Side-chain substitutions in a minibinder against a Burkholderia isochorismatase-like protein

Our target was an isochorismatase-like domain-containing protein from Burkholderia, possibly a single domain of it. The site spanned helices, loops and several largely hydrophobic strands.

The target sequence: MPVIHDGVAVVTQAVRLARIAQILDVPVMGTEQSPVQLGRNVPEIKELCSNTVVKDHFDACAEGLVDALPAGRNSVIVAGCEAHVCVLQTAFGLLHSGRKVTVVSDAVGSRRTIDRDAGIARLGAAGVQIATVEMIAFEWLGSSRHPRFRDVLRLIK

The starting binder, 75 residues long: GEESFWDWRRRLAKQIREDVRAAVRILRRERGLSQAEDRAFRDESRAEDRADDSPEGREARARLGDHAVVLVQLF

Modelled complex:
Amino acid sequence: MPVIHDGVAVVTQAVRLARIAQILDVPVMGTEQSPVQLGRNVPEIKELCSNTVVKDHFDACAEGLVDALPAGRNSVIVAGCEAHVCVLQTAFGLLHSGRKVTVVSDAVGSRRTIDRDAGIARLGAAGVQIATVEMIAFEWLGSSRHPRFRDVLRLIK
Amino acid sequence: GEESFWDWRRRLAKQIREDVRAAVRILRRERGLSQAEDRAFRDESRAEDRADDSPEGREARARLGDHAVVLVQLF
């Protein structure tokens, strides 16, 4: 049994989002929870990230995430696992720091769908935006005339 | 106990790493299919699609992406 429900699909959407962001010059950051005990991000993730925050707290904001954000980047798009633990707590930390926060519903996962769904619902009720990878991609593109439209479309179709 | 917690978290981390490798293979296959489709489409069109490269298009595009950052928090 997979540990994360539909974990391959969730992670596929997270990687797809990160690659779209790279194409569109949107910075990508990663996290590593307790890497001595749990290991580091694999190269396929590490190479997508311009910076990685090492943490022991579930909330990455407790370990300097807000200070590590690129200057002028006030809208944070969050993907990953688990939706109801690290994602939830970090998204709240970002929201309380005054950032606009979006959680990517098709790129977050939990062991049980009940926990994922409750986490997303709680985030939405608190003012966190909920969006899918495709919604975000088309919002960033804005027009089929965007110079990178075909490159991005190749990743979402 | 505490050791049981770390064993559980290690299993989660291991599975996520395996899922990343599977995701990369899926996306590689999709890229190959998409490139073949793009090649066939361009041959039939004989026309080159041009992105909006006007000053207005470039300026609008820059503003849409300027304020965002993606956080990939796999655990």
């Amino acid at each position: 049994m997979p540990v994360i429900h539909d974990g391959v699909a969730v992670v596929t959407q997270a990687v797809r989002l990160a690659r779209i962001a790279q194409i569109l010059d949107v910075p990508v950051m990663g996290t590593e929870q307790s890497p001595v005990q749990l290991g580091r991000n694999v190269p396929e993730i590490k190479e997508l990230c311009s910076n990685t925050v090492v943490k022991d707290h579930f909330d990455a904001c407790a370990e300097g995430l807000v200070d590590a954000l690129p200057a002028g980047r006030n809208s944070v798009i969050v993907a990953g696992c688990e939706a109801h633990v690290c994602v939830l707590q970090t998204a709240f930390g970002l929201l309380h720091s005054g950032r606009k926060v979006t959680v990517v519903s098709d790129a977050v996962g939990s062991r049980r769908t009940i926990d994922r769904d409750a986490g997303i619902a709680r985030l939405g009720a608190a003012g966190v935006q909920i969006a899918t990878v495709e919604m975000i991609a088309f919002e960033w593109l804005g027009s089929s005339r965007h110079p990178r439209f075909r490159d991005v479309l190749r990743l979402i179709k | 106990g505490e050791e049981s917690f770390w064993d559980w978290r290690r299993r989660l981390a291991k599975q996520i790493r395996e899922d990343v490798r599977a995701a990369v293979r899926i996306l590689r296959r999709e890229r190959g299919l998409s490139q073949a489709e793009d090649r066939a489409f361009r041959d039939e069109s004989r026309a080159e699609d041009r992105a909006d490269d006007s000053p207005e298009g470039r300026e609008a595009r820059a503003r849409l992406g300027d304020h965002a950052v993606v956080l990939v928090q796999l655990f």

This binder had three helices and a short strand near its C-terminus. Nothing here rests on binding measurements; every structure and outcome was predicted. Each design was compared with its parent, the best design up to that point.

1. This design carried p.Arg10His and p.Val70Ile, and was predicted to underperform the parent. In the binder's first helix, Arg10 had hydrogen-bonded to the backbone of target Gln37, which histidine only grazed. The pose shifted, and binder strand residue 70 traded backbone pairing with target Pro27 and Met29 for Ile77 and Ala79. Either substitution could have been responsible.

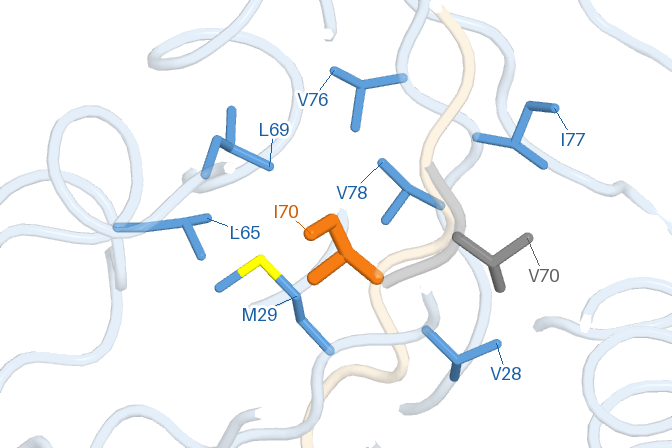
Position 70 with p.Val70Ile near target Met29, Leu65 and Val76, with the old side chain gray, the new one orange and target residues blue. Each close-up shows one of several predicted models, with close polar atoms joined by dashes; the text follows the consensus of the predictions, so the two can differ.

2. Next came p.Ala22Phe and p.Ala23Tyr; predicted binding fell far below the parent's. These first-helix alanines had rested against the target, Ala22 on Val8 and Ala23 on Val11 and Thr12. The variant could not be placed reliably, so we could only infer that this close-fitting surface lacked room for one or both rings.

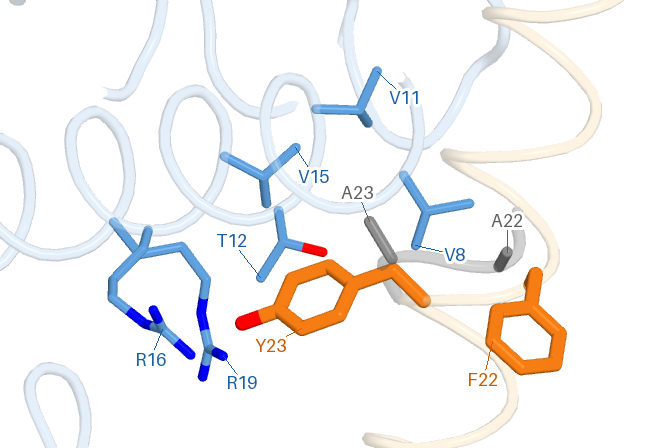
The substitutions p.Ala22Phe and p.Ala23Tyr beside target Val8, Val11 and Thr12.

3. According to the model, p.Asp19Leu with p.Asp38Ala likely left binding unchanged. The first-helix leucine met target Gly7, Val8 and Val11, just as aspartate had. In the second helix, alanine gave up a salt bridge to target Arg154, suggesting that the bridge was dispensable. The parent stayed.

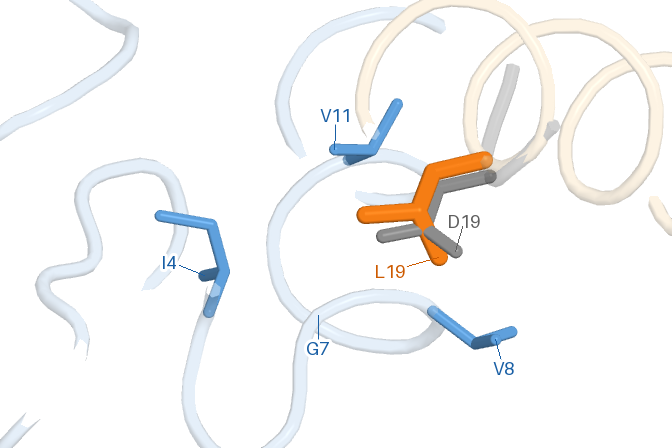
A view of p.Asp19Leu with target Gly7, Val8 and Val11.

4. With p.Asp19Tyr and p.Arg31Thr, the binder outperformed the parent in predicted binding. Binder Tyr19 kept the aspartate's neighbours and also reached target Ile4. Further along the first helix, Arg31 had lacked a stable partner, whereas threonine lay against target Arg154 and Leu155. Added packing at either place might have explained the gain, and both substitutions were carried forward.

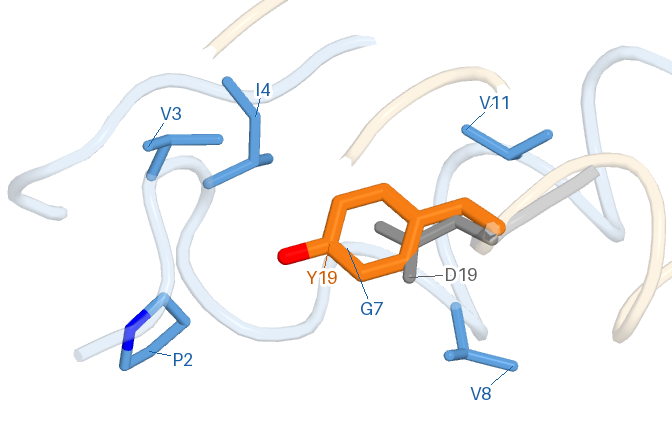
A view of p.Asp19Tyr with target Ile4, Gly7, Val8 and Val11.

5. The pair p.Arg11Lys and p.Glu56Gln was assessed; the modelled binder performed like the parent. In the first helix, lysine preserved both the arginine's charge and its contact with target Val3. In the third, neutral glutamine lost a salt bridge to target Arg145, at no evident net cost. Neither was kept.

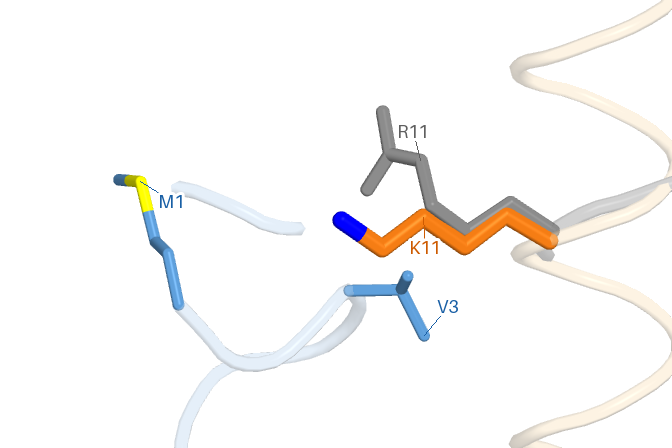
The substitution p.Arg11Lys beside target Met1 and Val3.

6. The prediction for p.Leu33His with p.Phe75Val was that binding probably stayed the same, and the parent remained. Binder loop residue Leu33 had touched target Arg154 and hydrogen-bonded through its backbone to Arg19; histidine held neither. At the binder's tip, the smaller valine kept target Gln33 but lost Leu38. These contacts apparently contributed little.

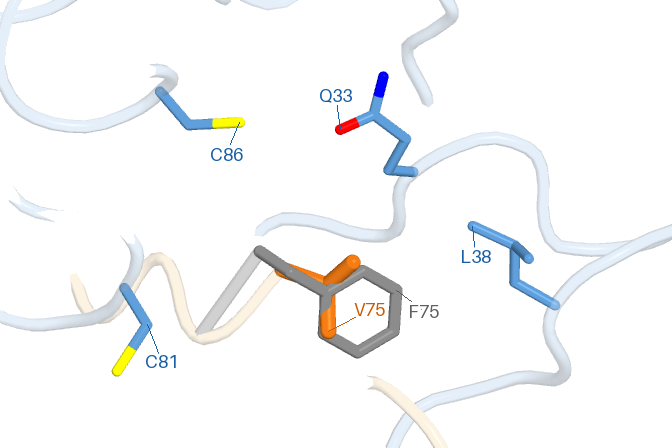
A close-up of p.Phe75Val with target Gln33 and Leu38.

7. A binder bearing p.Asp38Trp and p.Phe75Leu matched the parent in computed binding and was set aside. Binder Asp38, by now salt-bridged to target Arg19, gave way to a ring lying against that arginine and Val15. The terminal leucine left target Leu38 for Asn41, with backbone hydrogen bonds to Thr31 and Gln33. Gains and losses may have cancelled.

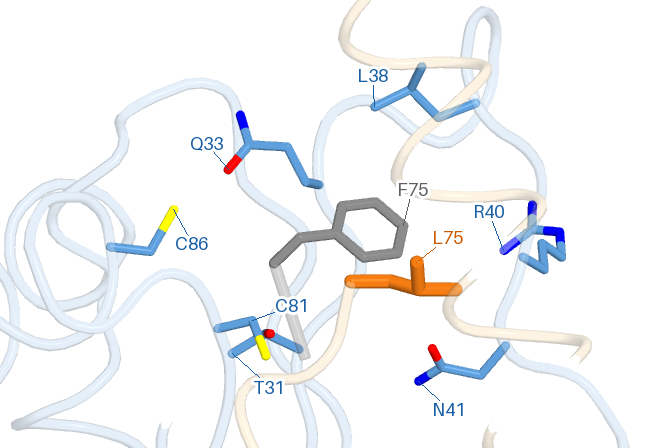
A close-up of p.Phe75Leu with target Thr31, Gln33 and Asn41.

8. Then came p.Tyr19Asp and p.Gln73Gly; the binder was predicted to perform like the parent, which stayed. Restoring aspartate lost target Ile4. In the binder's tail, Gln73 had packed against target Thr31, Lys55, Cys86 and Thr90, whereas glycine only brushed Thr31 and Cys81. The contacts did not explain this tolerance, which cautioned against crediting tyrosine alone for design 4.

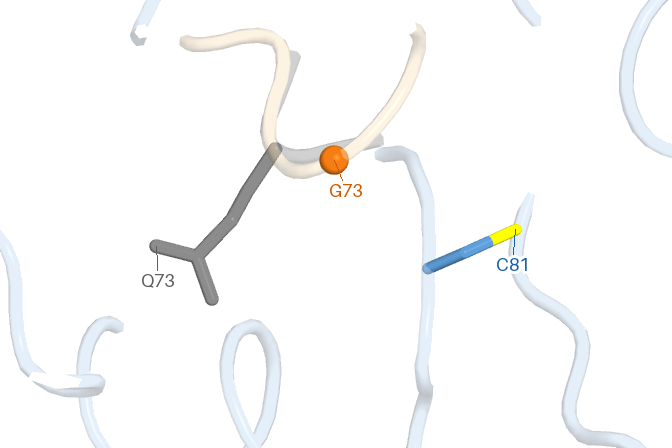
The substitution p.Gln73Gly near target Cys81, with the old binder laid onto the new pose.

9. By the model's account, p.Arg17Glu with p.Leu33Ala likely diminished binding. First-helix Arg17 had hydrogen-bonded to the backbone of target Leu38, Gly39 and Arg40; glutamate retained only contact with Val42. Binder Ala33 lost the leucine's contacts, but so had histidine in design 6 without apparent penalty. That pointed tentatively to the charge reversal, since a carboxylate cannot donate hydrogen bonds to backbone carbonyls.

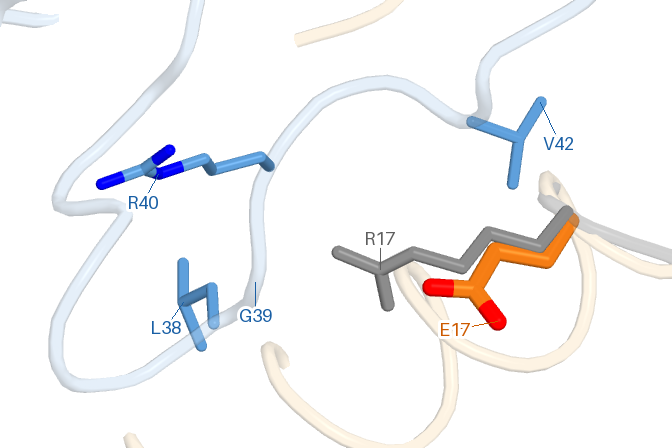
A view of p.Arg17Glu with target Leu38, Gly39, Arg40 and Val42.

10. This design carried p.Arg42Lys and p.Ala60Leu, and fell short of the parent in predicted binding. Second-helix Arg42 had leaned on target Gln22 and Ile23, but lysine, despite its matching charge, found no lasting contact. Third-helix Ala60 had sat against target His146, while leucine merely skimmed Leu141. Either loss of fit could have mattered.

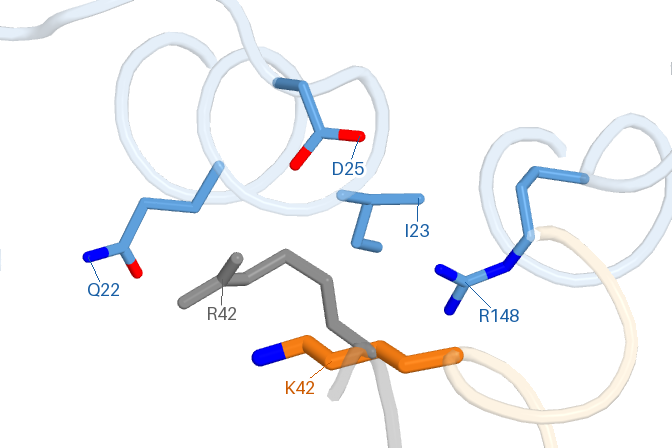
The substitution p.Arg42Lys beside target Gln22 and Ile23.

11. When p.Asp38Phe and p.Phe75Trp were assessed, the modelled binder outperformed the parent. Binder Phe38 exchanged the salt bridge with target Arg19 for packing against Arg19, Gln22, Ile23 and Leu155, a patch with enough nonpolar surface to suit a ring. Binder Trp75 traded packing on target Gln33 and Leu38 for a backbone hydrogen bond with Val42. Both were carried forward, though their contributions could not be separated.

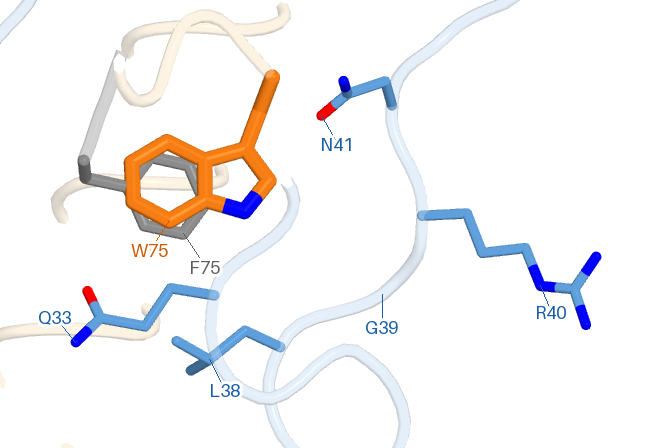
The substitution p.Phe75Trp near target Gln33, Leu38 and Asn41, with the old binder superimposed on the new pose.

12. The model suggested that p.Asp49Phe with p.Leu71Gln likely enhanced binding. Second-helix Asp49 had touched only target Arg148; phenylalanine added Leu24 and His146. On the binder's strand, Leu71 had packed against target Ala18 and Val28, whereas glutamine reached Ala14 and hydrogen-bonded to its backbone, while staying paired with Met29. Broader packing, the new hydrogen bond or both may have helped, and this design became the parent.

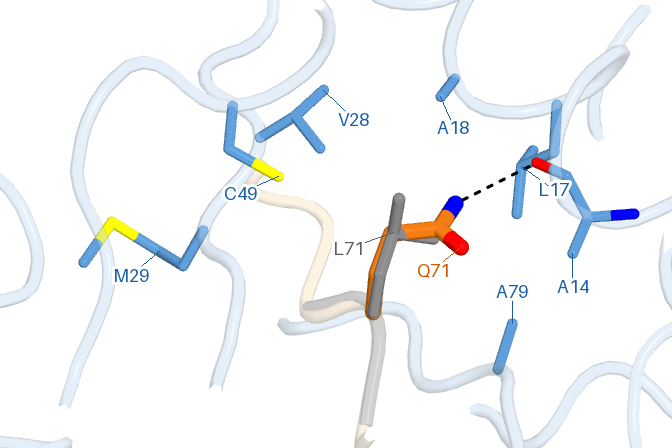
A close-up of p.Leu71Gln with target Ala14, Ala18, Val28 and Met29.

13. With p.Arg10Leu and p.Asp52Trp, the binder was expected to bind less well than the parent. Binder Leu10 touched target Leu38 but could not replace the arginine's hydrogen bonds to Gln37. Binder loop residue 52 met target Pro147 before and after. As in design 1, losing the arginine was a plausible cause, though it was not isolated.

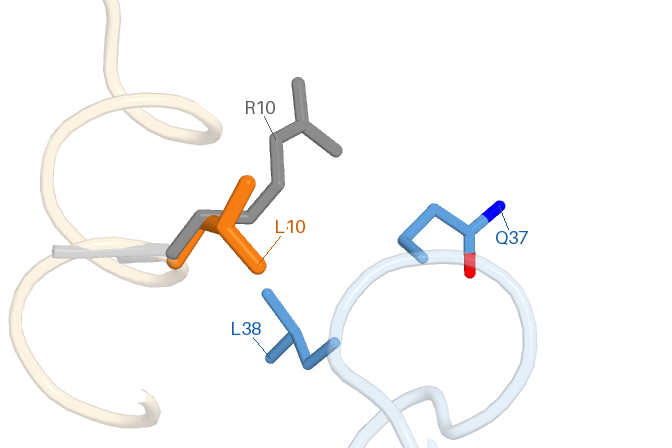
The substitution p.Arg10Leu beside target Gln37 and Leu38.

14. Next were p.Arg17Gln and p.Asp66Gln; computed binding resembled the parent's, and neither was kept. Binder Gln17 retained target Val42 but lost hydrogen bonds to Leu38 and Arg40. Binder loop residue 66 still paired with target Asn74 and Ser75 through its backbone. This hinted that design 9 had suffered more from negative charge than from missing hydrogen bonds.

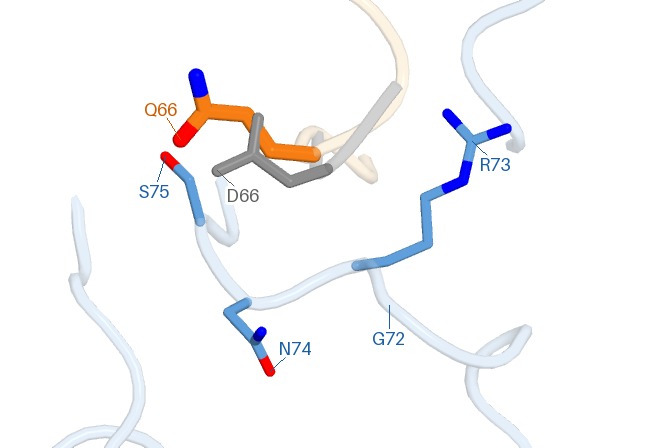
A view of p.Asp66Gln with target Arg73, Asn74 and Ser75.

15. Going by the model, p.Arg46His with p.Val70Tyr probably weakened binding. Second-helix His46 stayed against target Asp25, adding a hydrogen bond there and contact with Ile23. Binder Val70, by now paired with target Ile77 and Ala79, had nestled among Met29, Leu65 and Val76. Tyrosine instead paired with target Pro27 and Met29 and reached Leu17, Ala18 and Ala21. Its bulk may have displaced the strand, at a cost the new contacts did not repay.

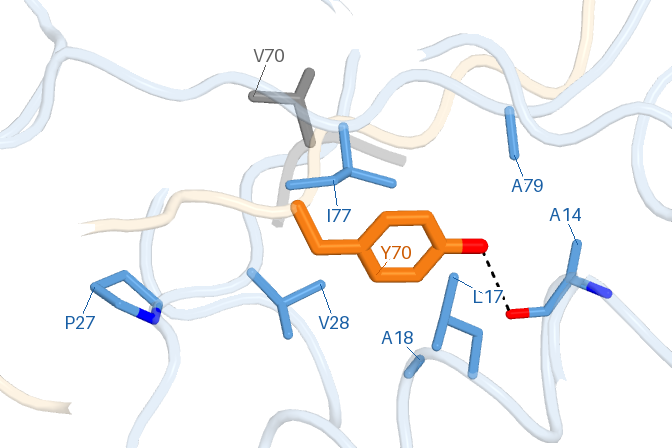
The substitution p.Val70Tyr near target Leu17, Ala18 and Val28, with the old binder laid onto the new pose.

16. A binder bearing p.Asp66Asn and p.Gln73Gly matched the parent in predicted binding, so the parent stayed. Asparagine preserved the backbone pairing with target Asn74 and Ser75. Glycine surrendered the glutamine's hydrogen bonds to target Thr31, Glu32, Gln33 and Asn41. As in design 8, a well-connected side chain appeared dispensable, for reasons the contacts did not reveal.

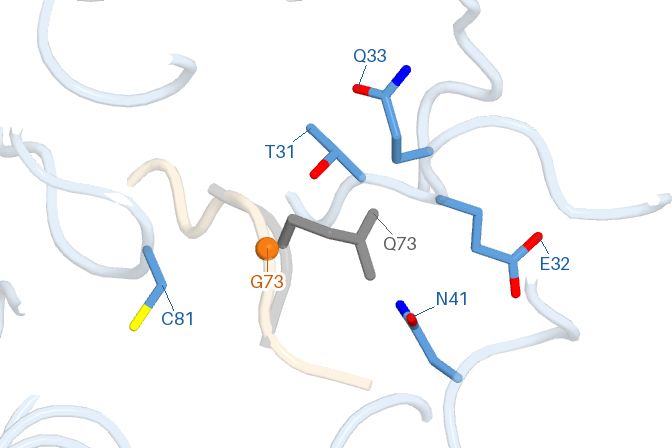
A close-up of p.Gln73Gly with target Thr31, Glu32, Gln33 and Asn41.

17. The pair p.Leu12His and p.Arg42Tyr was assessed; the modelled binder underperformed the parent. First-helix Leu12 had covered target Val3, Ile4 and Glu82, but the more polar histidine kept only Val3. Binder Tyr42 still lay against target Gln22 and Ile23, without the arginine's hydrogen bond to Gln22. Either loss might have accounted for the decline.

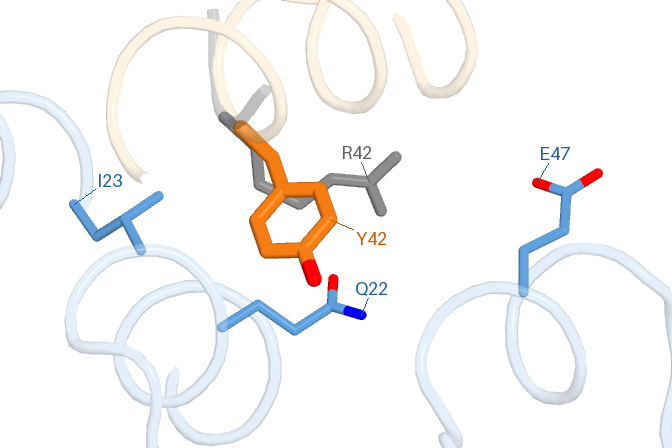
A view of p.Arg42Tyr with target Gln22, Ile23 and Glu47.

The best design overall was design 12: GEESFWDWRRRLAKQIREYVRAAVRILRRETGLSQAEFRAFRDESRAEFRADDSPEGREARARLGDHAVVQVQLW

It carried p.Asp19Tyr, p.Arg31Thr, p.Asp38Phe, p.Asp49Phe, p.Leu71Gln and p.Phe75Trp. Its predicted binding ranked far above that of the starting binder, and its interface was modelled with confidence.

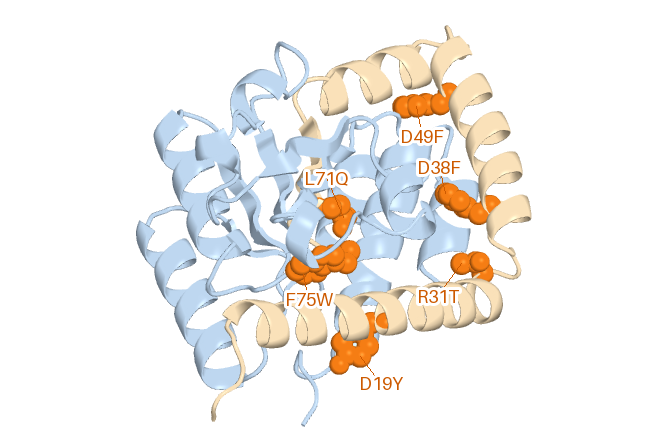
The whole final complex, with the target pale blue, the binder pale orange and side chains that differ from the start as orange spheres.

So what did this target want? Because substitutions came in pairs, the lessons for single positions remained inferences. Along the binder's first helix, the predictions favored arginine at 10 to hydrogen-bond with target Gln37, leucine at 12 against Val3 and Ile4, and small residues at 22 and 23. They also favored tyrosine at 19 together with threonine at 31. On the second helix, they favored phenylalanines at 38 and 49, reaching target Leu155 and Leu24 respectively, with arginine at 42 between them. The binder's strand paired with the target's backbone on both sides, and the preferred combination had compact valine at 70, glutamine at 71 and tryptophan at the tip. Binder positions 66 and 73 tolerated the replacements tried.

Above all, the predictions favored avoiding paired aromatic rings at binder positions 22 and 23. More tentatively, they argued against negative charge at 17, larger side chains at 60 and 70, and replacing Arg10, Leu12 or Arg42.